# Substitutions in a minibinder against a phosphodiesterase GAF domain

The starting design is a 70-residue minibinder that lays its first and third helices against a largely helical surface of its target, the GAF domain of a cGMP-specific 3',5'-cyclic phosphodiesterase from *Drosophila mojavensis*.

Target sequence: DIDVLCHKILVNVGLLTHADRGSLFLAKGTPNNRYLVAKLFDVTQTTALKDAVTRARAEEIIIPFGIGIAGMVAQTKQMINIKEAYKDARFNCEIDLKTGYTTNAILCMPICNYEGDIIGVAQIINKTNGCMEFDEHDVEIFRRYLTFCGIGI

Starting design: MSSERRKRREKIRELIAYLVDLLAEMELSPGSGEIYREAKRRAEKFKEYFPPGQFDYLIRALEPFYRFVQ

This is the structural model for those sequences.
Amino acid sequence: DIDVLCHKILVNVGLLTHADRGSLFLAKGTPNNRYLVAKLFDVTQTTALKDAVTRARAEEIIIPFGIGIAGMVAQTKQMINIKEAYKDARFNCEIDLKTGYTTNAILCMPICNYEGDIIGVAQIINKTNGCMEFDEHDVEIFRRYLTFCGIGI
Amino acid sequence: MSSERRKRREKIRELIAYLVDLLAEMELSPGSGEIYREAKRRAEKFKEYFPPGQFDYLIRALEPFYRFVQ
Repeated sequence: DIDVLCHKILVNVGLLTHADRGSLFLAKGTPNNRYLVAKLFDVTQTTALKDAVTRARAEEIIIPFGIGIAGMVAQTKQMINIKEAYKDARFNCEIDLKTGYTTNAILCMPICNYEGDIIGVAQIINKTNGCMEFDEHDVEIFRRYLTFCGIGI
Repeated sequence: MSSERRKRREKIRELIAYLVDLLAEMELSPGSGEIYREAKRRAEKFKEYFPPGQFDYLIRALEPFYRFVQ
């Protein structure tokens, strides 16, 4: 089950990287109109799978390729790692306003299949251990698990 | 996607979900190479479900975890 896999990825990555929460988006659309749709949104260490799925479905978050942090990662296939989201012009604060959450650190990475095609994007936000940004060790962890995610989707 | 292809995809996904938890446990509590070897052993049992070339890709994706058992 894709939902189970994605939830396990986000929970385990969050634990290993000390991330406050994470989201996972799947790439959809035609070659001329690509976009991301939230599969799981704002998953924390205590978020049950059922709640994460229900929330993502209810929020109906759709992000065109090239728009925002996640959309840019989808378009370029290059990760983005920033520590002050509100100072980054690519950051779209509308989701924070809607949910009441304040995003500071973002680590966002592409999910690619074995052929290198973009099939999704995952994002973890904010550190819970006093660090102000995701470091290179966090990046290596995230990359390893998203490679697995790319195989399973 | 054909019904058979969908069933193979489901088996691969089942394996990956299992490996994610197993390998995360290894990273949280590094010790012997037993967990890494178990991961490879379990993956071998699922080899027949993988399209050509994709099983080798999975095996290469496991290699970074080997360093935790050195």

Binder helix 1 runs along target L5, K8, N12 and L16, while helix 3 reaches target Y114, R144 and T147. Both converge on target Y145, F148 and I151. All structures and outcomes here are computed predictions, not laboratory measurements. Substitutions always refer to the binder.

## I16E, Y57Q, L58P and F65Y

Binder I16 and L58 both touch target F148 and I151, Y57 meets target Y114, T147 and I151, and F65 covers target R144, Y145 and F148. Once these substitutions are made, the predicted interaction is severely undermined. The mutant cannot be placed reliably, plausibly because a charge enters a hydrophobic patch while proline disrupts helix 3.

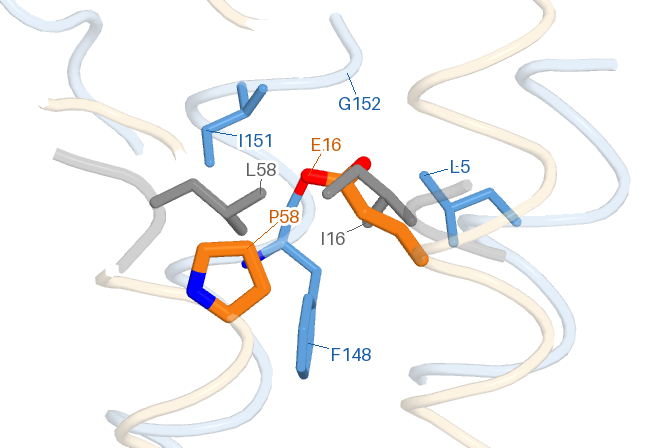
I16E and L58P near target L5, F148, I151 and G152, with old side chains gray, new ones orange and target residues blue. Each close-up shows one of several predicted models, with close polar atoms joined by dashes; the text goes by what most predictions agree on, which may be fewer bonds.

## A17V, G53K, Q54L and D56R

Binder A17 touches target K8 and Q54 touches target Y114, while binder G53 and D56 have no lasting contacts. Predicted binding strength for this mutant is higher than for the starting design, and all four substitutions are carried forward.

V17 adds contact with target V4 and L5, and L54 with target I151. K53 only grazes target Y114 and R56 stays clear, so added hydrophobic packing is the likeliest explanation, although no substitution is tested alone.

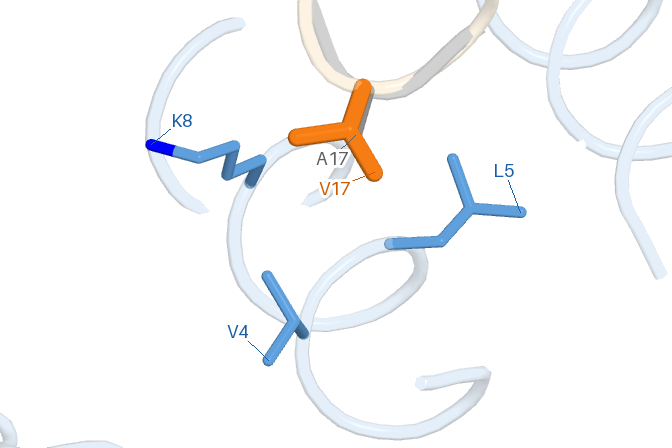
A17V beside target V4, L5 and K8.

## V20S and E27V

Binder V20 sits among target K8, I9, N12 and Y145. E27 touches target L16, forms a salt bridge with target R144 and hydrogen-bonds to target Y145. The pair is a winner for predicted binding and joins the best design so far.

S20 hydrogen-bonds to target N12, and its backbone to target N12 and Y145. V27 rests against target L16 and I141. Less crowding at position 20, nonpolar packing at 27, or both may outweigh the lost salt bridge.

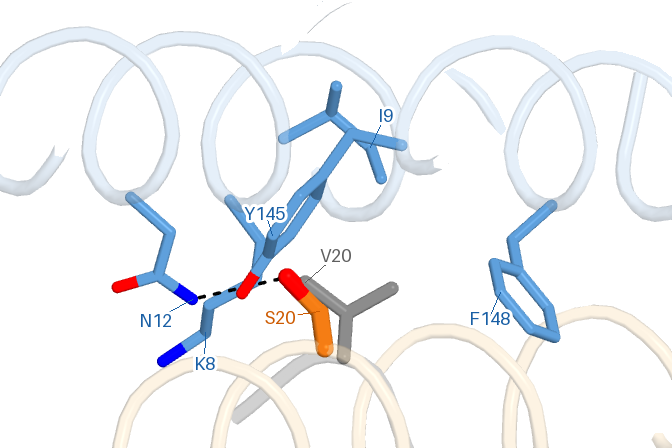
V20S among target K8, I9, N12, Y145 and F148.

## R13W

Binder R13 lies against target I2 and G152 and hydrogen-bonds to the latter's backbone. With R13W in place, the binder is predicted to fall far short of the best design so far.

Tryptophan keeps those contacts, but binder R9 loses its bond to the target I151 backbone, and binder I16 leaves target F148. The rigid ring may displace this end of helix 1.

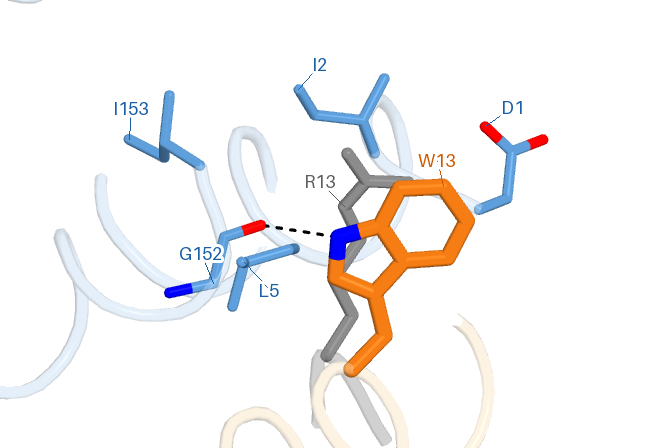
R13W near target D1, I2, L5, G152 and I153.

## L28F and F68D

Binder L28 touches target L16, and F68 spreads across target H137, E140, I141 and R144. Once both substitutions are made, the modelled interaction is weakened.

F28 adds contact with target L15, while D68 retains only target R144, now through a salt bridge. An exposed ion pair is probably poor compensation for broad aromatic packing, though F28 may share the blame.

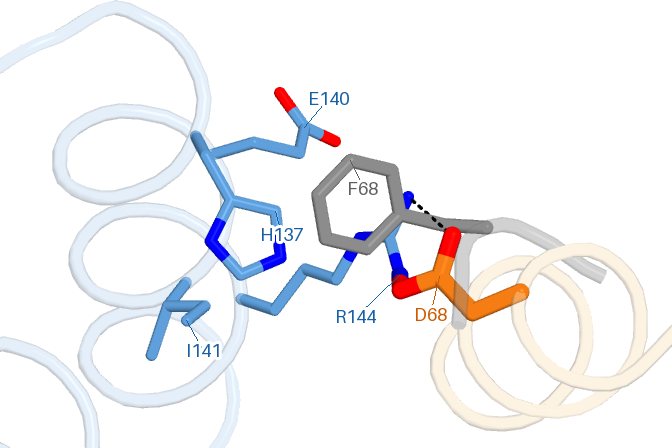
F68D facing target H137, E140, I141 and R144.

## S20F, D21L, L62N and F68N

Binder S20 and D21 hydrogen-bond to target N12, and D21 pairs with target K8. L62 touches target F148, and F68 the patch around target I141. Computed binding strength is far lower than for the best design so far.

No dependable pose emerges. Crowding at position 20, the missing salt bridge and reduced hydrophobic surface on helix 3 could all contribute.

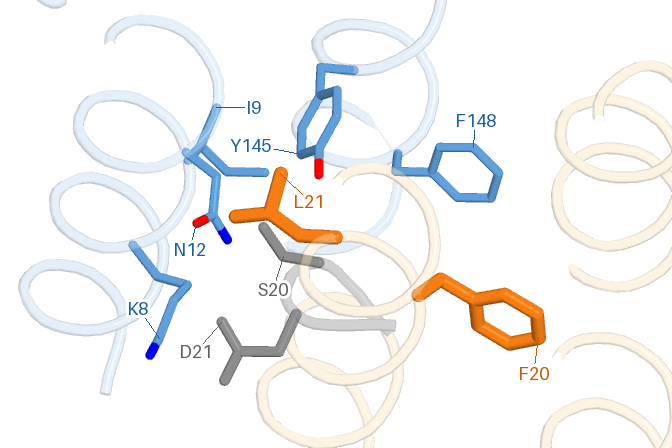
S20F and D21L, overlaid on the earlier design's pose, near target K8, I9, N12, Y145 and F148.

## V27L and L58I

Binder V27 contacts target L16 and I141, and L58 spans target F148 and I151. This pair is a heavy loser for predicted binding.

L27 keeps only target L16, and I58 only target I151. Both substitutions preserve hydrophobicity but move a branch point, which suggests that side-chain shape matters here.

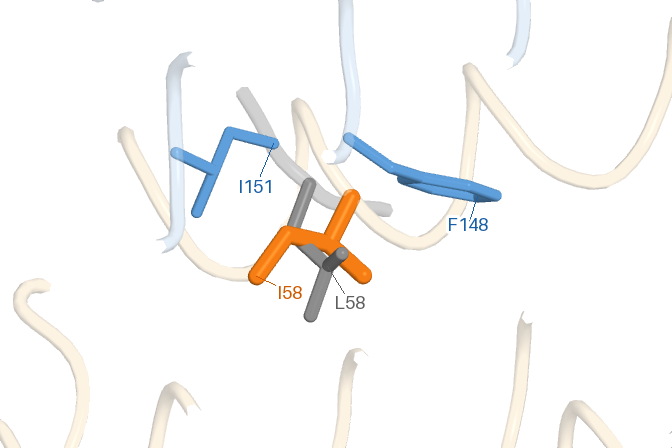
L58I beside target F148 and I151.

## R9N, S20K, F50L and K53E

Binder R9 hydrogen-bonds to the backbone of target I151, G152 and I153, and S20 to target N12 and Y145. F50, in a binder loop, grazes target I151, and K53 now rests on target Y114. With these substitutions in place, the binder is expected to underperform the best design so far by a wide margin.

Its placement is uncertain. Asparagine may be too short to replace the arginine, and K20 would bring bulk and positive charge near target K8.

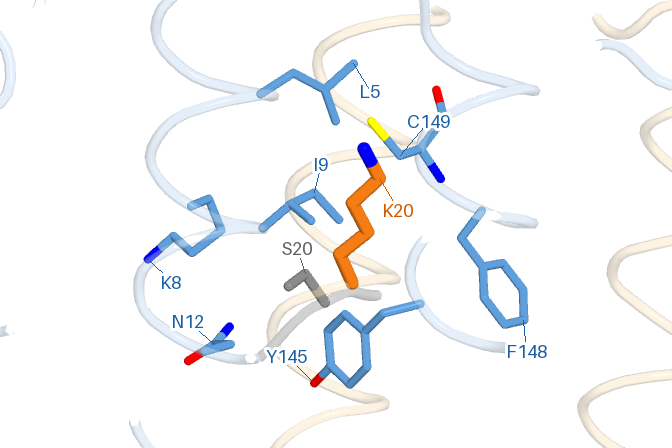
S20K, overlaid on the earlier design's pose, near target K8, N12, Y145 and F148.

## K53L and L58I

Binder K53 leans on target Y114, and L58 on target F148 and I151. Once both are replaced, the predicted interaction is greatly weakened.

L53 has no stable partner, and I58 again loses target F148. Two large losses sharing L58I cast suspicion on it, although neither isolates it.

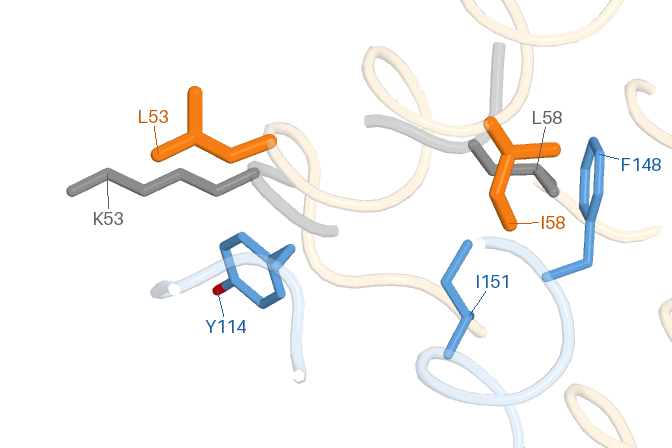
L58I and K53L near target Y114, F148 and I151.

## A24G, L54M, A61K and F68G

Binder A24 touches target L16, L54 target Y114 and I151, A61 target F148, and F68 the patch around target I141. Modelled binding strength is lower than for the best design so far.

M54 keeps its partners, but K61 shifts to target T147, both glycines give up packing, and binder S20 loses its bonds to target N12. Glycine's flexibility may also loosen the helices.

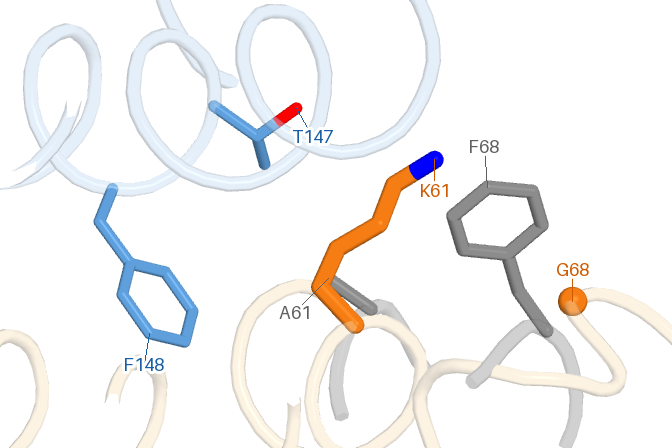
F68G and A61K with target T147 and F148, the old binder overlaid on the new pose.

## R9H, L23P, K53Y and F68Y

Binder R9 bonds to the target's C-terminal backbone, and L23 covers target Y145 and F148. K53 meets target Y114, and F68 the patch around target I141. The set is a substantial loser for predicted binding.

Both tyrosines preserve the earlier contacts, but H9 loses the hydrogen bonds and P23 trades the aromatic pair for target L16. These latter changes are the likelier causes, especially as proline tends to distort helices.

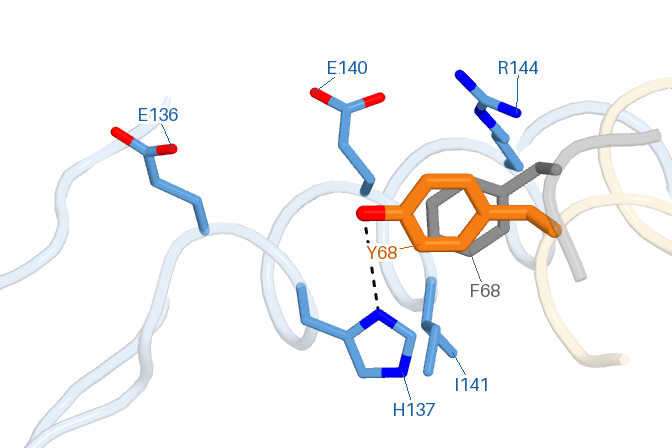
F68Y against target E136, H137, E140, I141 and R144.

## L23M, L28K, F65H and F68L

Binder L23 contacts target Y145 and F148, L28 target L16, F65 target R144 and Y145, and F68 the neighboring target patch. With these substitutions in place, the binder is predicted to underperform the best design so far.

M23 and K28 retain their partners, whereas H65 merely brushes target R144 and L68 disengages. The loss probably comes from removing the phenylalanines of helix 3.

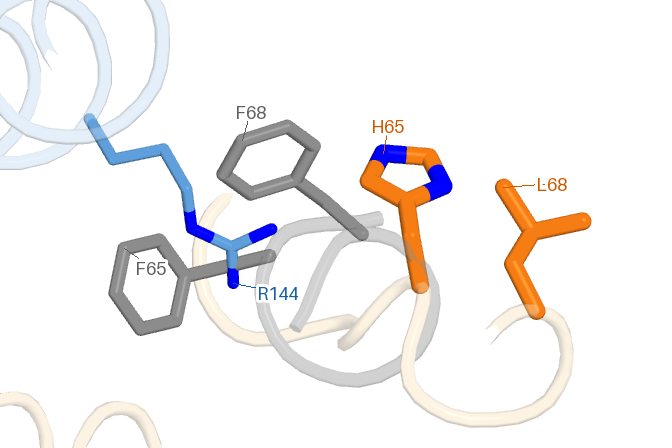
F68L and F65H near target R144, the old binder overlaid on the new pose.

## A24R and Y57F

Binder A24 touches target L16 and bonds through its backbone to target Y145. Y57 lies on target Y114, T147 and I151. Once both substitutions are made, the predicted interaction is roughly preserved, and neither is adopted.

F57 keeps the same partners, suggesting that the hydroxyl is dispensable. R24 adds a hydrogen bond to target N12 and packing against target N12 and L15.

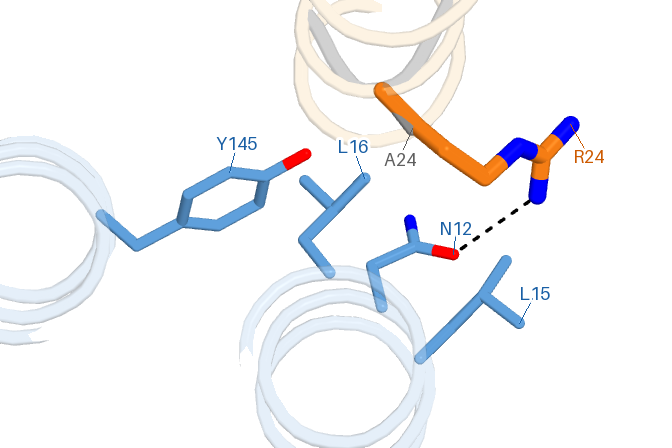
A24R near target N12, L15, L16 and Y145.

## A24R

Here only binder A24, beside target L16 and Y145, changes. Predicted binding strength is about level with the best design so far, which keeps alanine.

Arginine again reaches target N12 and L15, but the cost of ordering its long side chain may cancel the gain. Comparison with the preceding mutant implies that Y57F is also nearly neutral.

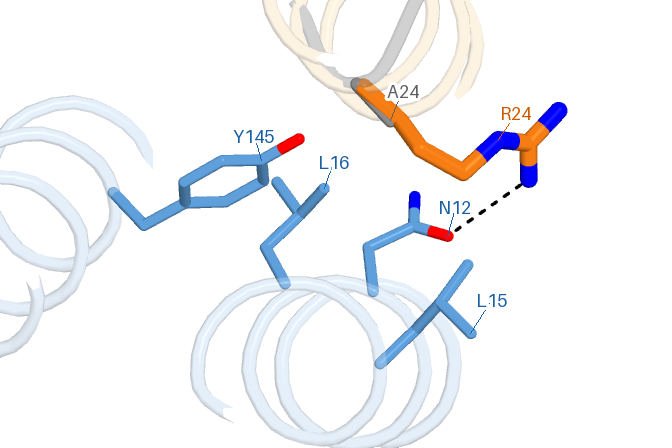
A24R with target N12, L15, L16 and Y145.

## L23H and L28E

Binder L23 rests on target Y145 and F148, and L28 on target L16. The pair is a major loser for computed binding.

H23 hydrogen-bonds to target Y145 but leaves target F148, and E28 moves to target L15. Polar side chains probably cover this hydrophobic surface poorly.

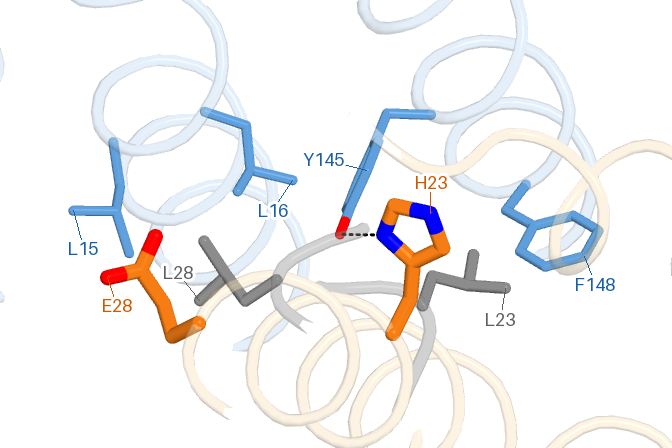
L23H and L28E near target L15, L16, Y145 and F148.

## P64E

Binder P64, in helix 3, makes only glancing contact with target R144. With P64E in place, the binder is predicted to outbind the best design so far, and the substitution is kept.

E64 likewise only skims target R144, and binder S20 gains contact with target K8. The contacts do not readily explain the gain; a more regular helix or long-range attraction to the arginine might.

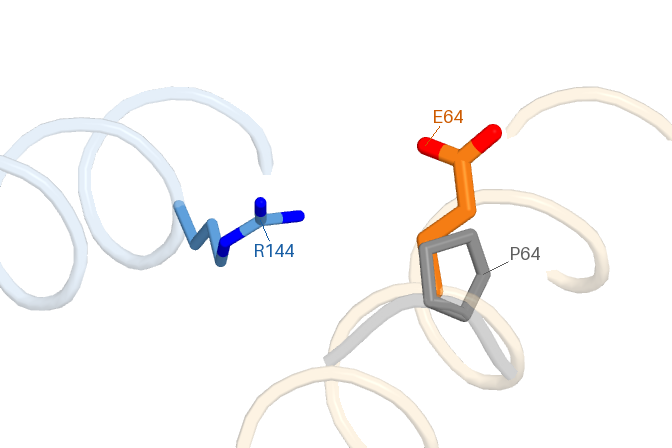
P64E beside target R144.

## S20A

Binder S20 touches target K8 and bonds to target N12 through its side chain. Once S20A is made, the modelled interaction is essentially preserved, and serine stays.

A20 keeps the backbone bonds to target N12 and Y145. Small size therefore seems more important here than the hydroxyl.

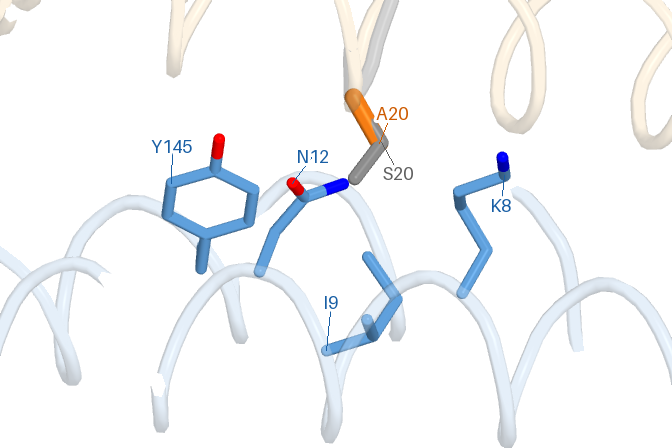
S20A among target K8, I9, N12 and Y145.

## S20R and A61G

Binder S20 sits between target K8, N12 and Y145, and A61 touches target F148. Expected binding strength is lower than for the best design so far.

R20 bonds to the backbone of target V4 and L5 but brings its charge close to target K8, while G61 scarcely reaches target F148. Repulsion, crowding and lost packing may each play a part.

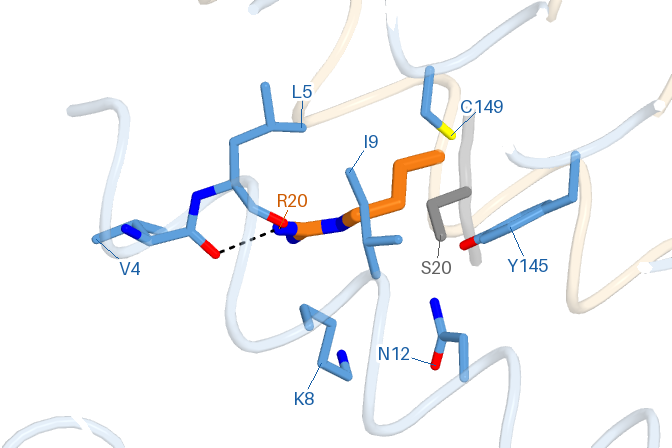
S20R among target V4, L5, K8, I9, N12, Y145 and C149.

## The design with A17V, V20S, E27V, G53K, Q54L, D56R and P64E

The overall best design carries these seven substitutions. It is predicted to bind far better than the starting design, with a confidently modelled interface.

Final sequence: MSSERRKRREKIRELIVYLSDLLAEMVLSPGSGEIYREAKRRAEKFKEYFPPKLFRYLIRALEEFYRFVQ

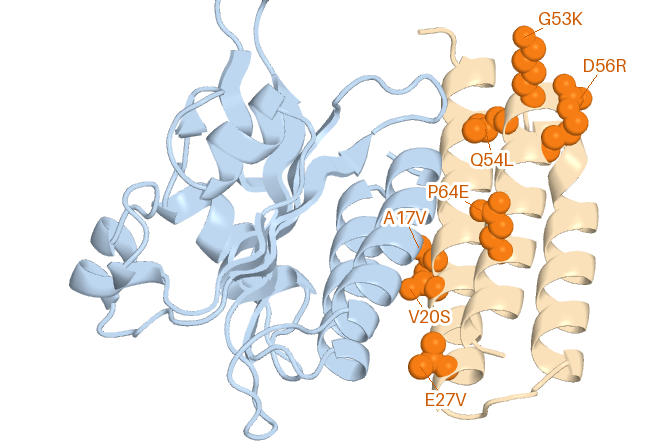
The final complex, with the target pale blue, the binder pale orange and side chains that differ from the start as orange spheres.

## What this target wants from a binder

The predictions favor a hydrophobic center over target Y145, F148 and I151, supplied by binder I16, L23, L58, A61 and L62. Binder V17, V27 and L28 extend this cover along the target's N-terminal helix. Binder L54 and an aromatic residue at 57 cover target Y114, while binder F65 and F68 lie against target R144.

The favored polar contacts are binder R9 and R13 with the target's C-terminal backbone, and binder D21 with target K8 and N12. Binder position 20 does best with serine or alanine, 24 accepts alanine or arginine, and 64 prefers glutamate to proline.

The predictions disfavor tryptophan at binder position 13. On the less certain evidence of combined substitutions, they also discourage large residues at 20, isoleucine at 58, nonaromatic residues at 68, new prolines within the helices, and polar side chains in the hydrophobic center.